How can a binder grip an exposed phenylalanine while also satisfying the lysine and arginine beside it? That is the problem posed by this site on the TH1 domain of Myosin-1 from Aspergillus fumigatus, where neighbouring loops add charges of both signs.

Target sequence: RRRMSLLGSRRFLGDYIGVGNKGGPGEMVRNGAGISGSEEILFSCRGEVLVSKFGRSSKPAPRILALTNRHVYIIAQNLVNNQLVISSERTIPIGAIKAVGASNLKDDWFSIVVGSPQEPDPLVNCVFKTEFFTHLNNALRGQLNLKIADHIEYNKKPGKLATVKVVKDPAVARDDSYKSGTIHTGPGEPA

Starting nanobody (VHH): EVQLVESGGGLVQPGGSLTLSCAASGFTFSSYPMAWYRQAPGKKRELVAGIDTDGSTEYDDSVKGRFTISRDNAKNSVYLQMNSLRAEDTAVYYCARYLSAYSPPEFAVWGQGTLVTVSS

In silico complex, binder last:
């Protein structure tokens, strides 16, 4: 197993959910999402995704983000008739990703720019976004288009590019928050 | 040809109940999210309830706790159970098939609608 340095250096663990493990909750996630046994698991984490189902107002919702050598999976866990149902709401071939967008601040939000003719681009919150970018870039053989700005761009509808501002907000104590097209980020450590 | 046929509408008293049905044909029903919308006179068509392929549901706040959407993939049908009906529920109710629950409504396929009137 990896060993943390006493000097606090960050380590990439990759599969934080354990979707590659045999047995247990990670296997349930892998099976529910339909991740093929032939796919190599590169990364997984818990996070949030900005969702707008059935034309409702967009709001962040808990999701699992997984990356393989072939796809990005956005995975939902829903209670249906008092039973846990795990499914992939989005399965995005990594070759379809045109860019990832992130702010120049310390927030954990980013976009996965796909430009789908049928669905919006994902806007994702994950504390391990830098590790995700690293694994995705490696899977794309160094060809990842990373866009850093004072805002995050994404297609909020097919053909409709939107801009999400990212601002520091001292009222945000711990986690970033999304409100009305703006991400409010709290205190954080320099990268 | 994709077809959605609503039924079950009618006149009902406040506090009453109705069940709407939508029979679907011409596509693999279990592969598509389904929704109910309604349009009252002089108002825009609005979501009532949606049900995704995994069975998860979304409801407009005005109907939450009173209405229940369900699907029966063996019968290619989606249902809307409406309880505790109010006058403001009076509308034409439409069944819709989505490409994905995240797709804009303009990409949906719509039925012809069934009228629900809630009146004393």
């Amino acid at each position: 197993r990896r060993r943390m340095s006493l000097l606090g250096s960050r380590r990439f663990l990759g599969d934080y959910i354990g979707v590659g493990n045999k047995g247990g909750p990670g296997e349930m996630v892998r099976n529910g999402a339909g991740i093929s046994g032939s796919e190599e698991i590169l990364f997984s984490c818990r996070g949030e995704v900005l969702v707008s189902k059935f034309g409702r107002s967009s709001k962040p919702a808990p999701r699992i983000l997984a990356l393989t050598n072939r796809h990005v999976y956005i995975i939902a866990q829903n209670l249906v008739n008092n039973q846990l149902v795990i499914s992939s709401e989005r399965t995005i071939p990594i070759g379809a990703i045109k860019a990832v967008g992130a702010s120049n601040l310390k927030d954990d939000w980013f976009s996965i720019v796909v430009g789908s003719p049928q669905e919006p681009d994902p806007l994702v919150n994950c504390v391990f976004k830098t590790e995700f970018f690293t694994h995705l870039n490696n899977a794309l053989r160094g060809q990842l288009n990373l866009k850093i700005a004072d805002h995050i761009e994404y297609n909020k509808k097919p053909g409709k590019l939107a801009t999400v501002k990212v601002v520091k907000d001292p009222a945000v104590a711990r986690d970033d928050s999304y409100k009305s097209g703006t991400i409010h980020t709290g205190p954080g450590e320099p990268a | 040809e994709v077809q959605l046929v609503e039924s079950g509408g009618g006149l009902v008293q406040p506090g009453g109940s109705l069940t709407l049905s939508c029979a679907a044909s011409g596509f693999t029903f279990s592969s598509y999210p389904m929704a109910w919308y309604r349009q009252a006179p002089g108002k825009k068509r609005e979501l009532v309830a949606g049900i995704d392929t995994d069975g998860s549901t979304e409801y407009d706040d005005s109907v939450k706790g009173r209405f229940t959407i369900s699907r029966d993939n063996a019968k290619n049908s989606v249902y809307l159970q409406m309880n505790s009906l109010r006058a403001e529920d009076t509308a034409v109710y439409y069944c819709a098939r989505y490409l994905s629950a995240y797709s804009p409504p303009e990409f949906a396929v719509w039925g012809q609608g069934t009228l629900v009137t809630v009146s004393s």

Nothing here is measured: the structures are predictions, and every outcome is inferred from them. Numbering runs sequentially along each chain, without an antibody scheme.

At the start, binder P33, A35, L47, E58, Y98 and A101 surround target F54. Binder D52 pairs with target K53, and binder E58 and D61 with target R56. Each candidate is compared with the baseline, the best design so far. Substitutions always refer to the binder.

## Candidate 1: P33F

P33 in CDR1 rests against target F54. What happens with phenylalanine in its place?

Predicted affinity falls sharply, and no reliable pose emerges. The large ring probably takes up room that target F54 needs, so proline stays.

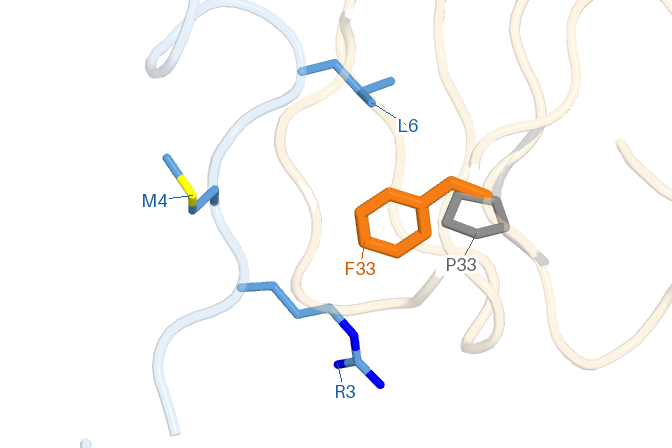
P33F near target R3, M4 and L6, with the old binder overlaid on the new pose (old side chain gray, new orange, target blue). These views use one predicted model apiece and draw its polar contacts as dashes; a bond that most other predictions lack is treated as absent in the text.

## Candidate 2: D54Q, G55T, E58L, A101F

Binder D54 hydrogen-bonds to target N78 and S87, and binder G55 grazes target V80. E58 pairs with target R56, while A101 bonds backbone to backbone with target F54. How does replacing all four play out?

The candidate ranks far worse and is dropped. It cannot be placed with confidence, perhaps through lost charge pairing or crowding, though no single cause is isolated.

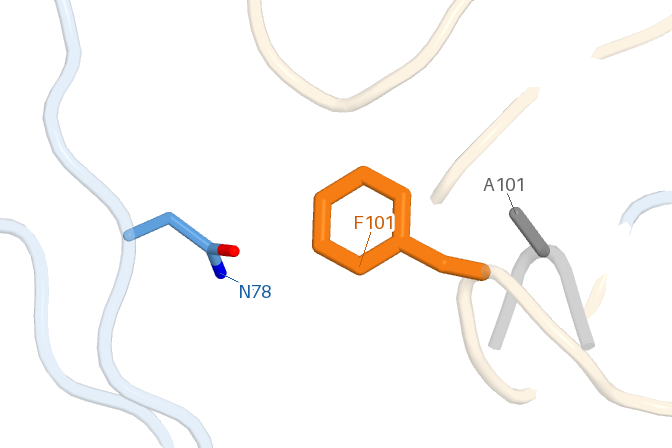
A101F with target N78, the old binder overlaid on the new pose.

## Candidate 3: D52E

D52 in CDR2 forms a salt bridge with target K53. Does one more methylene matter?

It is expected to enhance affinity slightly, and D52E joins the baseline. Glutamate keeps the bridge and adds packing against target K53 and F54. Its reach also brings it near the like-charged target E89, which may limit the gain.

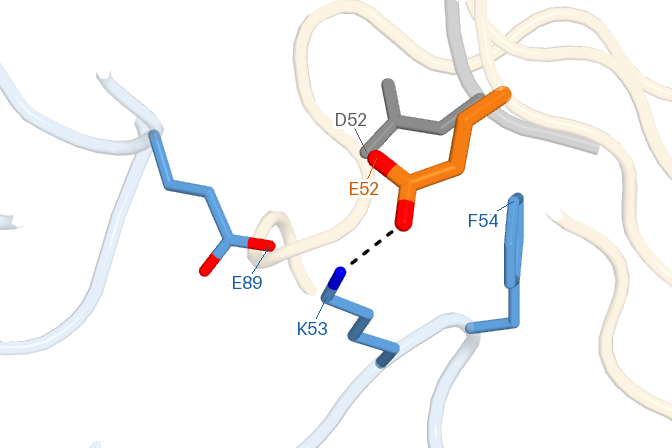
D52E with target K53, F54 and E89.

## Candidate 4: I51F, S56W, E58K, P105N

Binder I51 and S56 only brush the target, E58 bridges to target R56, and P105 lies against target G55. What follows from these four substitutions?

Predicted affinity drops steeply, with no dependable pose, and the baseline stands. Lysine facing target R56 is a plausible source of repulsion, but the other changes may contribute.

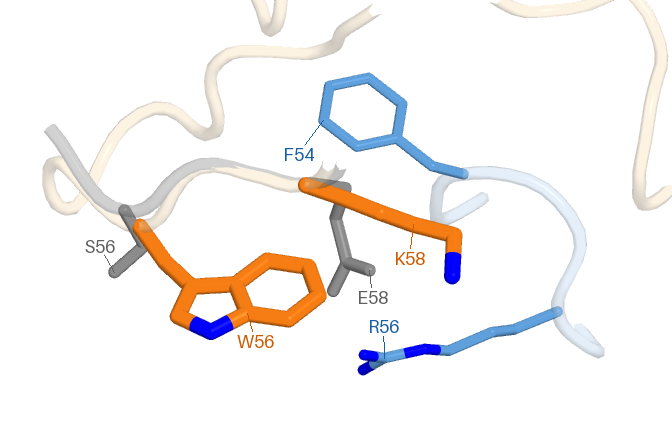
E58K and S56W, overlaid on the old side chains, with target F54 and R56.

## Candidate 5: S103T

S103 in CDR3 hydrogen-bonds to the backbone of target Q118. How does threonine compare?

It ranks about the same and is not adopted. Threonine only skims target Q118 and E119, while binder D54 regains a bond to target S87, possibly offsetting the lost one.

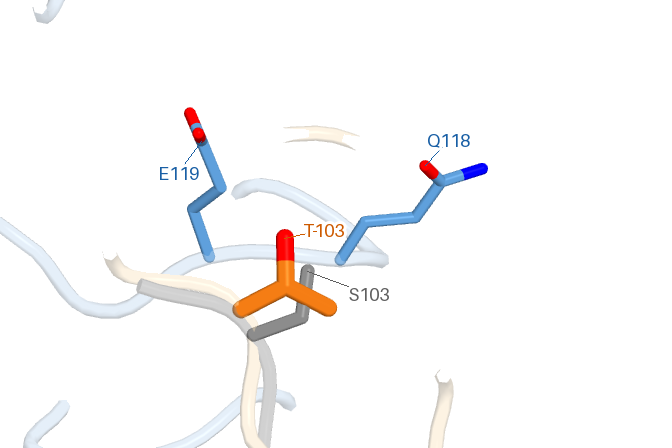
S103T with target Q118 and E119.

## Candidate 6: Y98M, A101E, Y102D, P104W

Binder Y98 and A101 touch target F54, Y102 packs broadly and bonds to target E89, and P104 meets target K157 and P158. How does this rewritten CDR3 fare?

It ranks far worse, lacks a convincing pose and is discarded. The two new acids may sit poorly near target F54, E89 and E119, although the four effects cannot be separated.

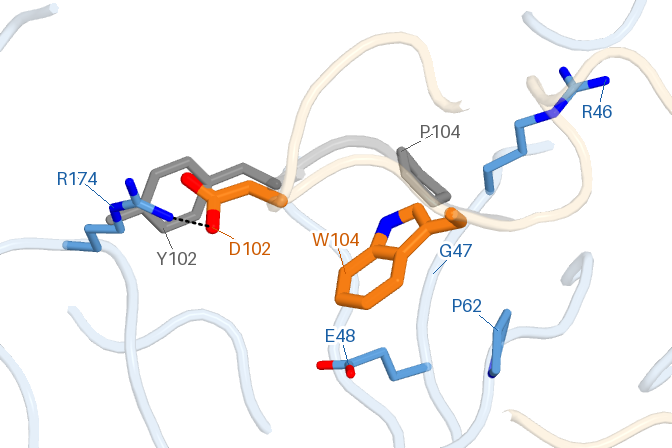
Y102D and P104W, overlaid on the old side chains, with target R46, E48, P62 and R174.

## Candidate 7: G50L, I51L, S56L, S100I

Binder G50, I51 and S56 make only glancing contacts, whereas S100 hydrogen-bonds to target E119. What do leucines and an isoleucine do here?

They are expected to reduce affinity slightly and are not kept. The nanobody adopts a different pose, with I100 against target P25, V29, Q77 and I86, and L56 against target F128. The added hydrophobic surface may favor another patch.

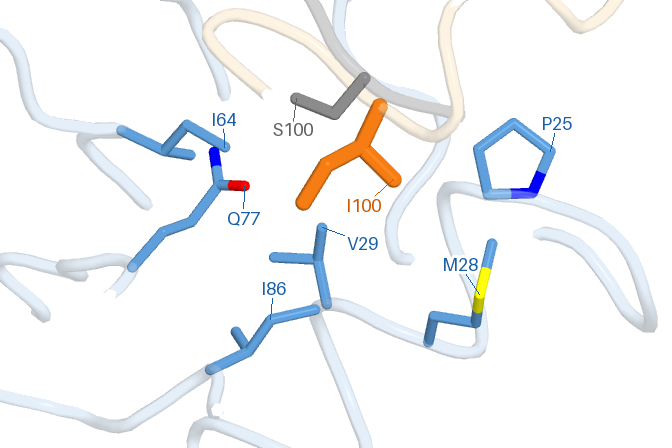
S100I, overlaid on the old side chain, with target P25, V29, Q77 and I86.

## Candidate 8: F107Y

F107 in CDR3 leans on target P158. What does a hydroxyl change?

Predicted affinity holds level, and the baseline remains. Tyrosine meets the same proline, suggesting that the ring supplies this contact.

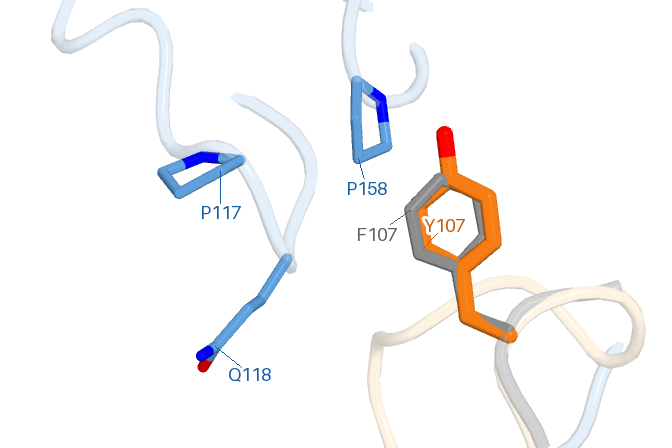
F107Y with target P117, Q118 and P158.

## Candidate 9: E52F, D54S, Y98W, P105E

Binder E52 pairs with target K53, while D54, Y98 and P105 touch target V85, F54 and G55, respectively. Where does this combination land?

It ranks worse and is set aside. F52 keeps the packing without the salt bridge, W98 covers target F54 and G55, S54 grazes target V80, and E105 finds no stable partner. The losses at 52 and 105 may both count.

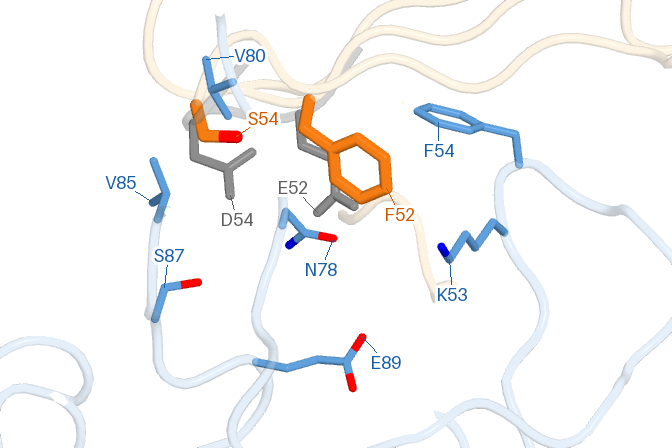
E52F and D54S with target K53, F54, V80 and V85.

## Candidate 10: P105L

P105 in CDR3 sits against target G55. How does another nonpolar residue, leucine, behave there?

Predicted affinity falls a long way, so proline is retained. Leucine makes no lasting target contact, and binder Y102 and P104 lose packing on target K53 and K157, respectively. Proline's rigid backbone probably helps shape the loop.

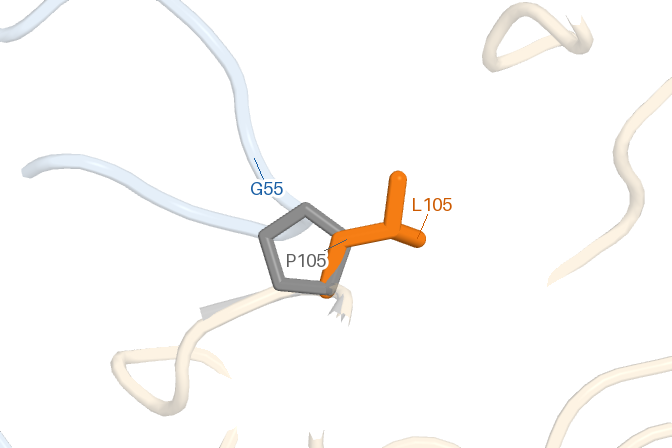
P105L with target G55.

## Candidate 11: E52F

E52 touches target K53 and F54 and pairs with the lysine's charge. What does phenylalanine do on its own?

It is expected to reduce affinity, and glutamate stays. The ring touches both residues, but binder E58 switches its salt bridge from target R56 to K53. The site seems to prefer a separate CDR2 acid for each.

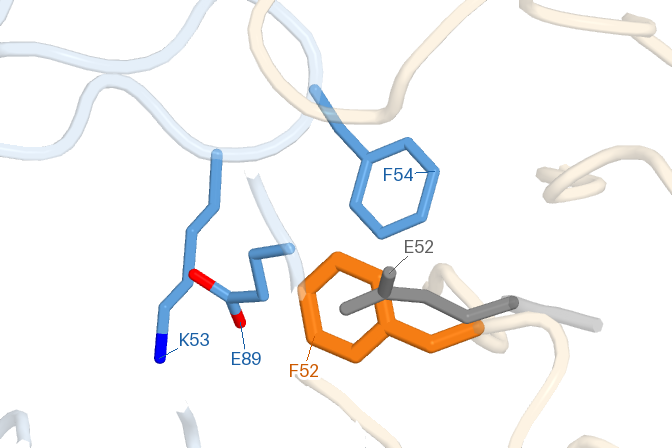
E52F with target K53, F54 and E89.

## Candidate 12: E58D

E58 in CDR2 contacts target F54 and bridges to target R56. Does the length of this acid matter?

The ranking hardly moves, and the baseline is unchanged. Aspartate gives up the packing but keeps the bridge, so charge appears more important than length.

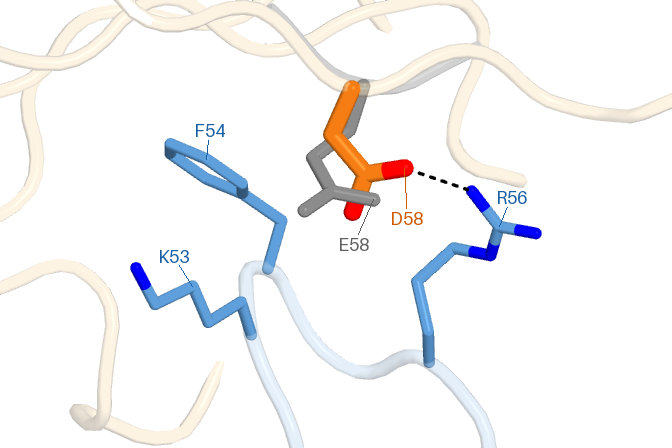
E58D with target K53, F54 and R56.

## Candidate 13: P33Y

Binder P33 still lines the pocket for target F54. What about tyrosine?

This candidate ranks far worse, yields no trustworthy pose and is dropped. With phenylalanine behaving alike, the position probably lacks room for an aromatic ring or depends on proline's geometry.

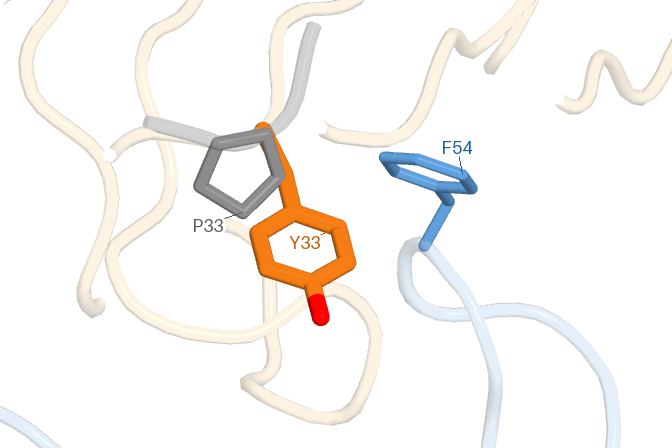
P33Y, overlaid on the old side chain, with target F54.

## Candidate 14: P104Y

P104 in CDR3 touches target K157 and P158. What comes of tyrosine at this proline?

Predicted affinity is essentially unchanged, and the substitution is not kept. Y104 spreads over target P117 to P120 and K156 to P158, adding hydrogen bonds to their backbone. Binder E52 loses its packing on target K53, but the contacts do not clearly explain why so much new surface gains nothing.

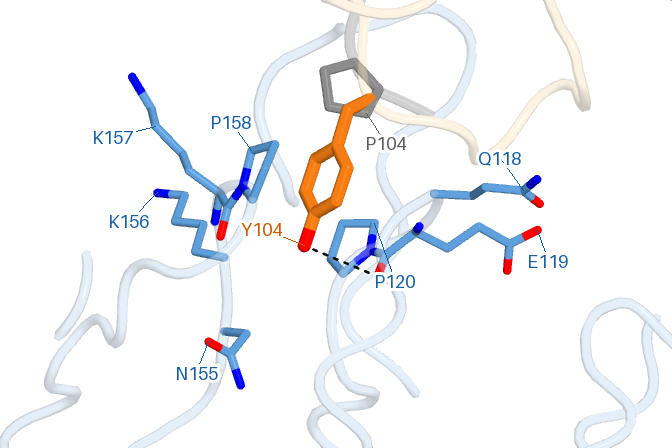
P104Y with target Q118, E119, P120, K157 and P158.

## Candidate 15: S103H

The hydroxyl of binder S103 bonds to the backbone of target Q118. How does histidine, another hydrogen-bonding residue, fare?

It is expected to reduce affinity greatly, so serine remains. The pose becomes uncertain. Since threonine is tolerated without that bond, histidine's bulk is the likelier problem.

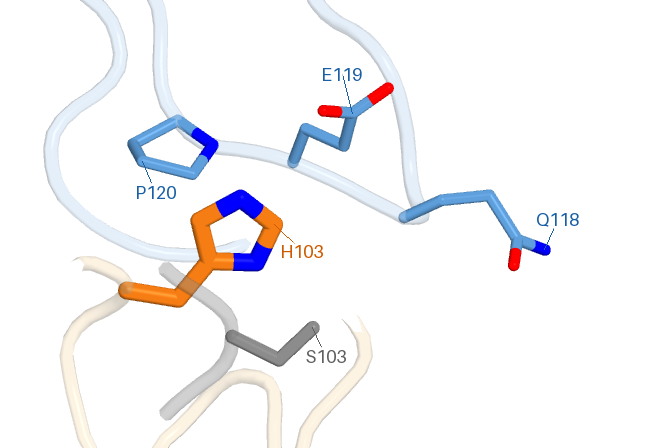
S103H, overlaid on the old side chain, with target Q118, E119 and P120.

## Candidate 16: S56I, Y98F, P104D, F107Y

Binder S56 brushes target N78 and V80, Y98 touches target F54, P104 meets target K157 and P158, and F107 shares that proline. What is the net effect of changing all four?

Predicted affinity rises, and all four enter the baseline. D104 forms a salt bridge with target K157, I56 packs against target N78, and F98 stays on target F54, while Y107 has no consistent contact. The new charge pair and packing are plausible reasons, but neither is tested alone.

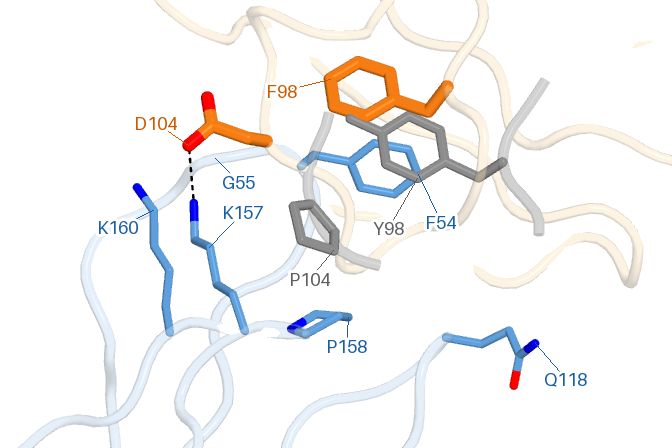
P104D and Y98F with target F54, G55, K157 and P158.

## Candidate 17: E52L, D54S, I56S, F98R

Binder E52 pairs with target K53, D54 skims target V80, I56 rests on target N78, and F98 on target F54. How does this exchange of polar and nonpolar residues turn out?

It ranks far worse, with no credible pose, and the baseline holds. Removing an acid and adding arginine beside a positively charged loop probably both hurt, though their shares are unknown.

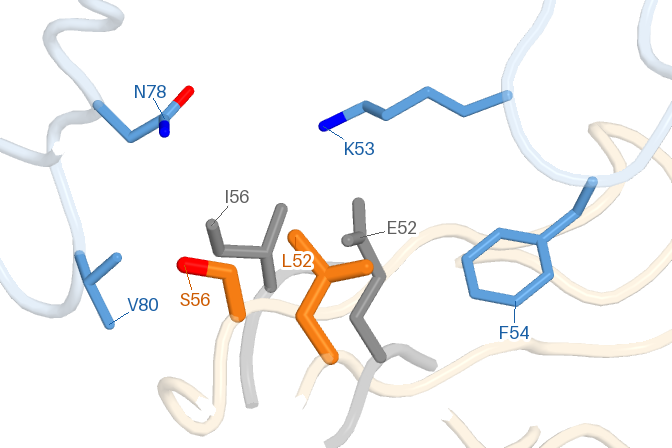
E52L and I56S, overlaid on the old side chains, with target K53, F54, N78 and V80.

## Candidate 18: Y102L

Y102 in CDR3 now lies against target K53, E119 and P120. What if leucine replaces the ring?

Predicted affinity rises greatly, and Y102L is carried forward. Leucine settles against target E89, R90 and E119. Binder L99 regains contact with target Q118, and S100 its hydrogen bond to target E119, so the smaller side chain may let the loop seat more closely.

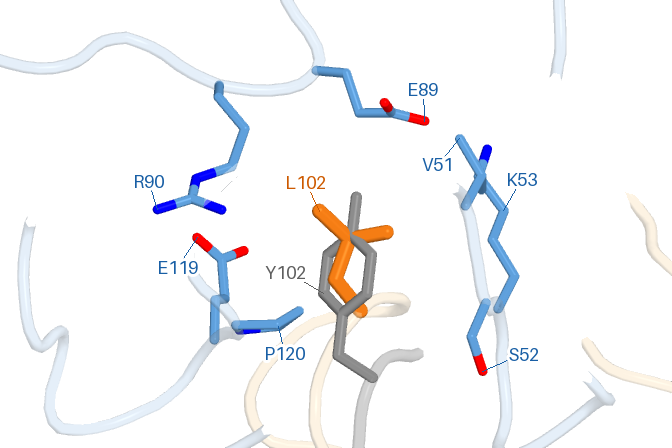
Y102L with target K53, E89, R90, E119 and P120.

## Candidate 19: A101V

A101 in CDR3 touches target K53 and F54 and shares a backbone hydrogen bond with the latter. What does a branched side chain do?

The candidate ranks level with the baseline, so alanine stays. Valine makes the same contacts, as might be expected where the backbone supplies the bond.

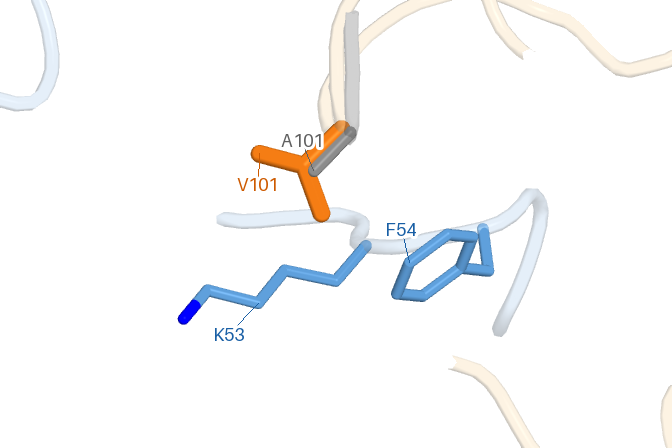
A101V with target K53 and F54.

## What this target wants

The best design is candidate 18, which carries D52E, S56I, Y98F, Y102L, P104D and F107Y. It ranks far better than the start and has a confidently predicted interface.

Final sequence: EVQLVESGGGLVQPGGSLTLSCAASGFTFSSYPMAWYRQAPGKKRELVAGIETDGITEYDDSVKGRFTISRDNAKNSVYLQMNSLRAEDTAVYYCARFLSALSDPEYAVWGQGTLVTVSS

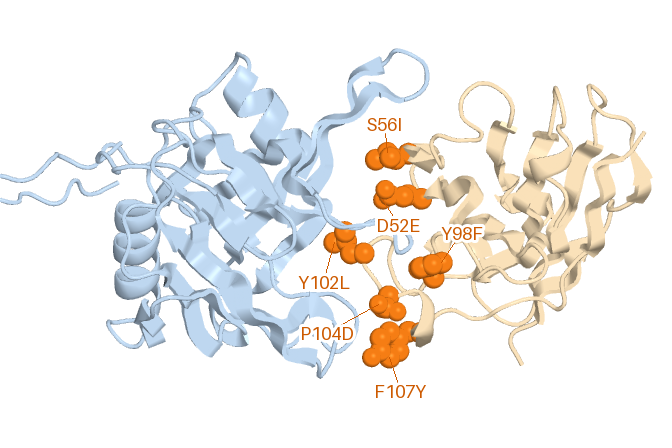
The final complex, with the target pale blue, the binder pale orange and side chains that differ from the start as orange spheres.

The predictions favor a snug, largely nonpolar pocket for target F54, lined by binder P33, A35, L47, F98 and a small residue at 101. Binder Y37 and the backbone at 101 hydrogen-bond to that phenylalanine's main chain. Around the pocket they favor acids: binder E52 for target K53, glutamate or aspartate at 58 together with D61 for target R56, and binder D104 and E106 for target K157.

In CDR3, the preferred residues are leucine over tyrosine at 102, serine or threonine at 103, and proline at 105, with S100 bonding to target E119. The predictions argue against aromatic rings at 33, trading the acid at 52 for a hydrophobic residue, histidine at 103 and leucine at 105. Extra contact surface alone does not reliably raise predicted affinity.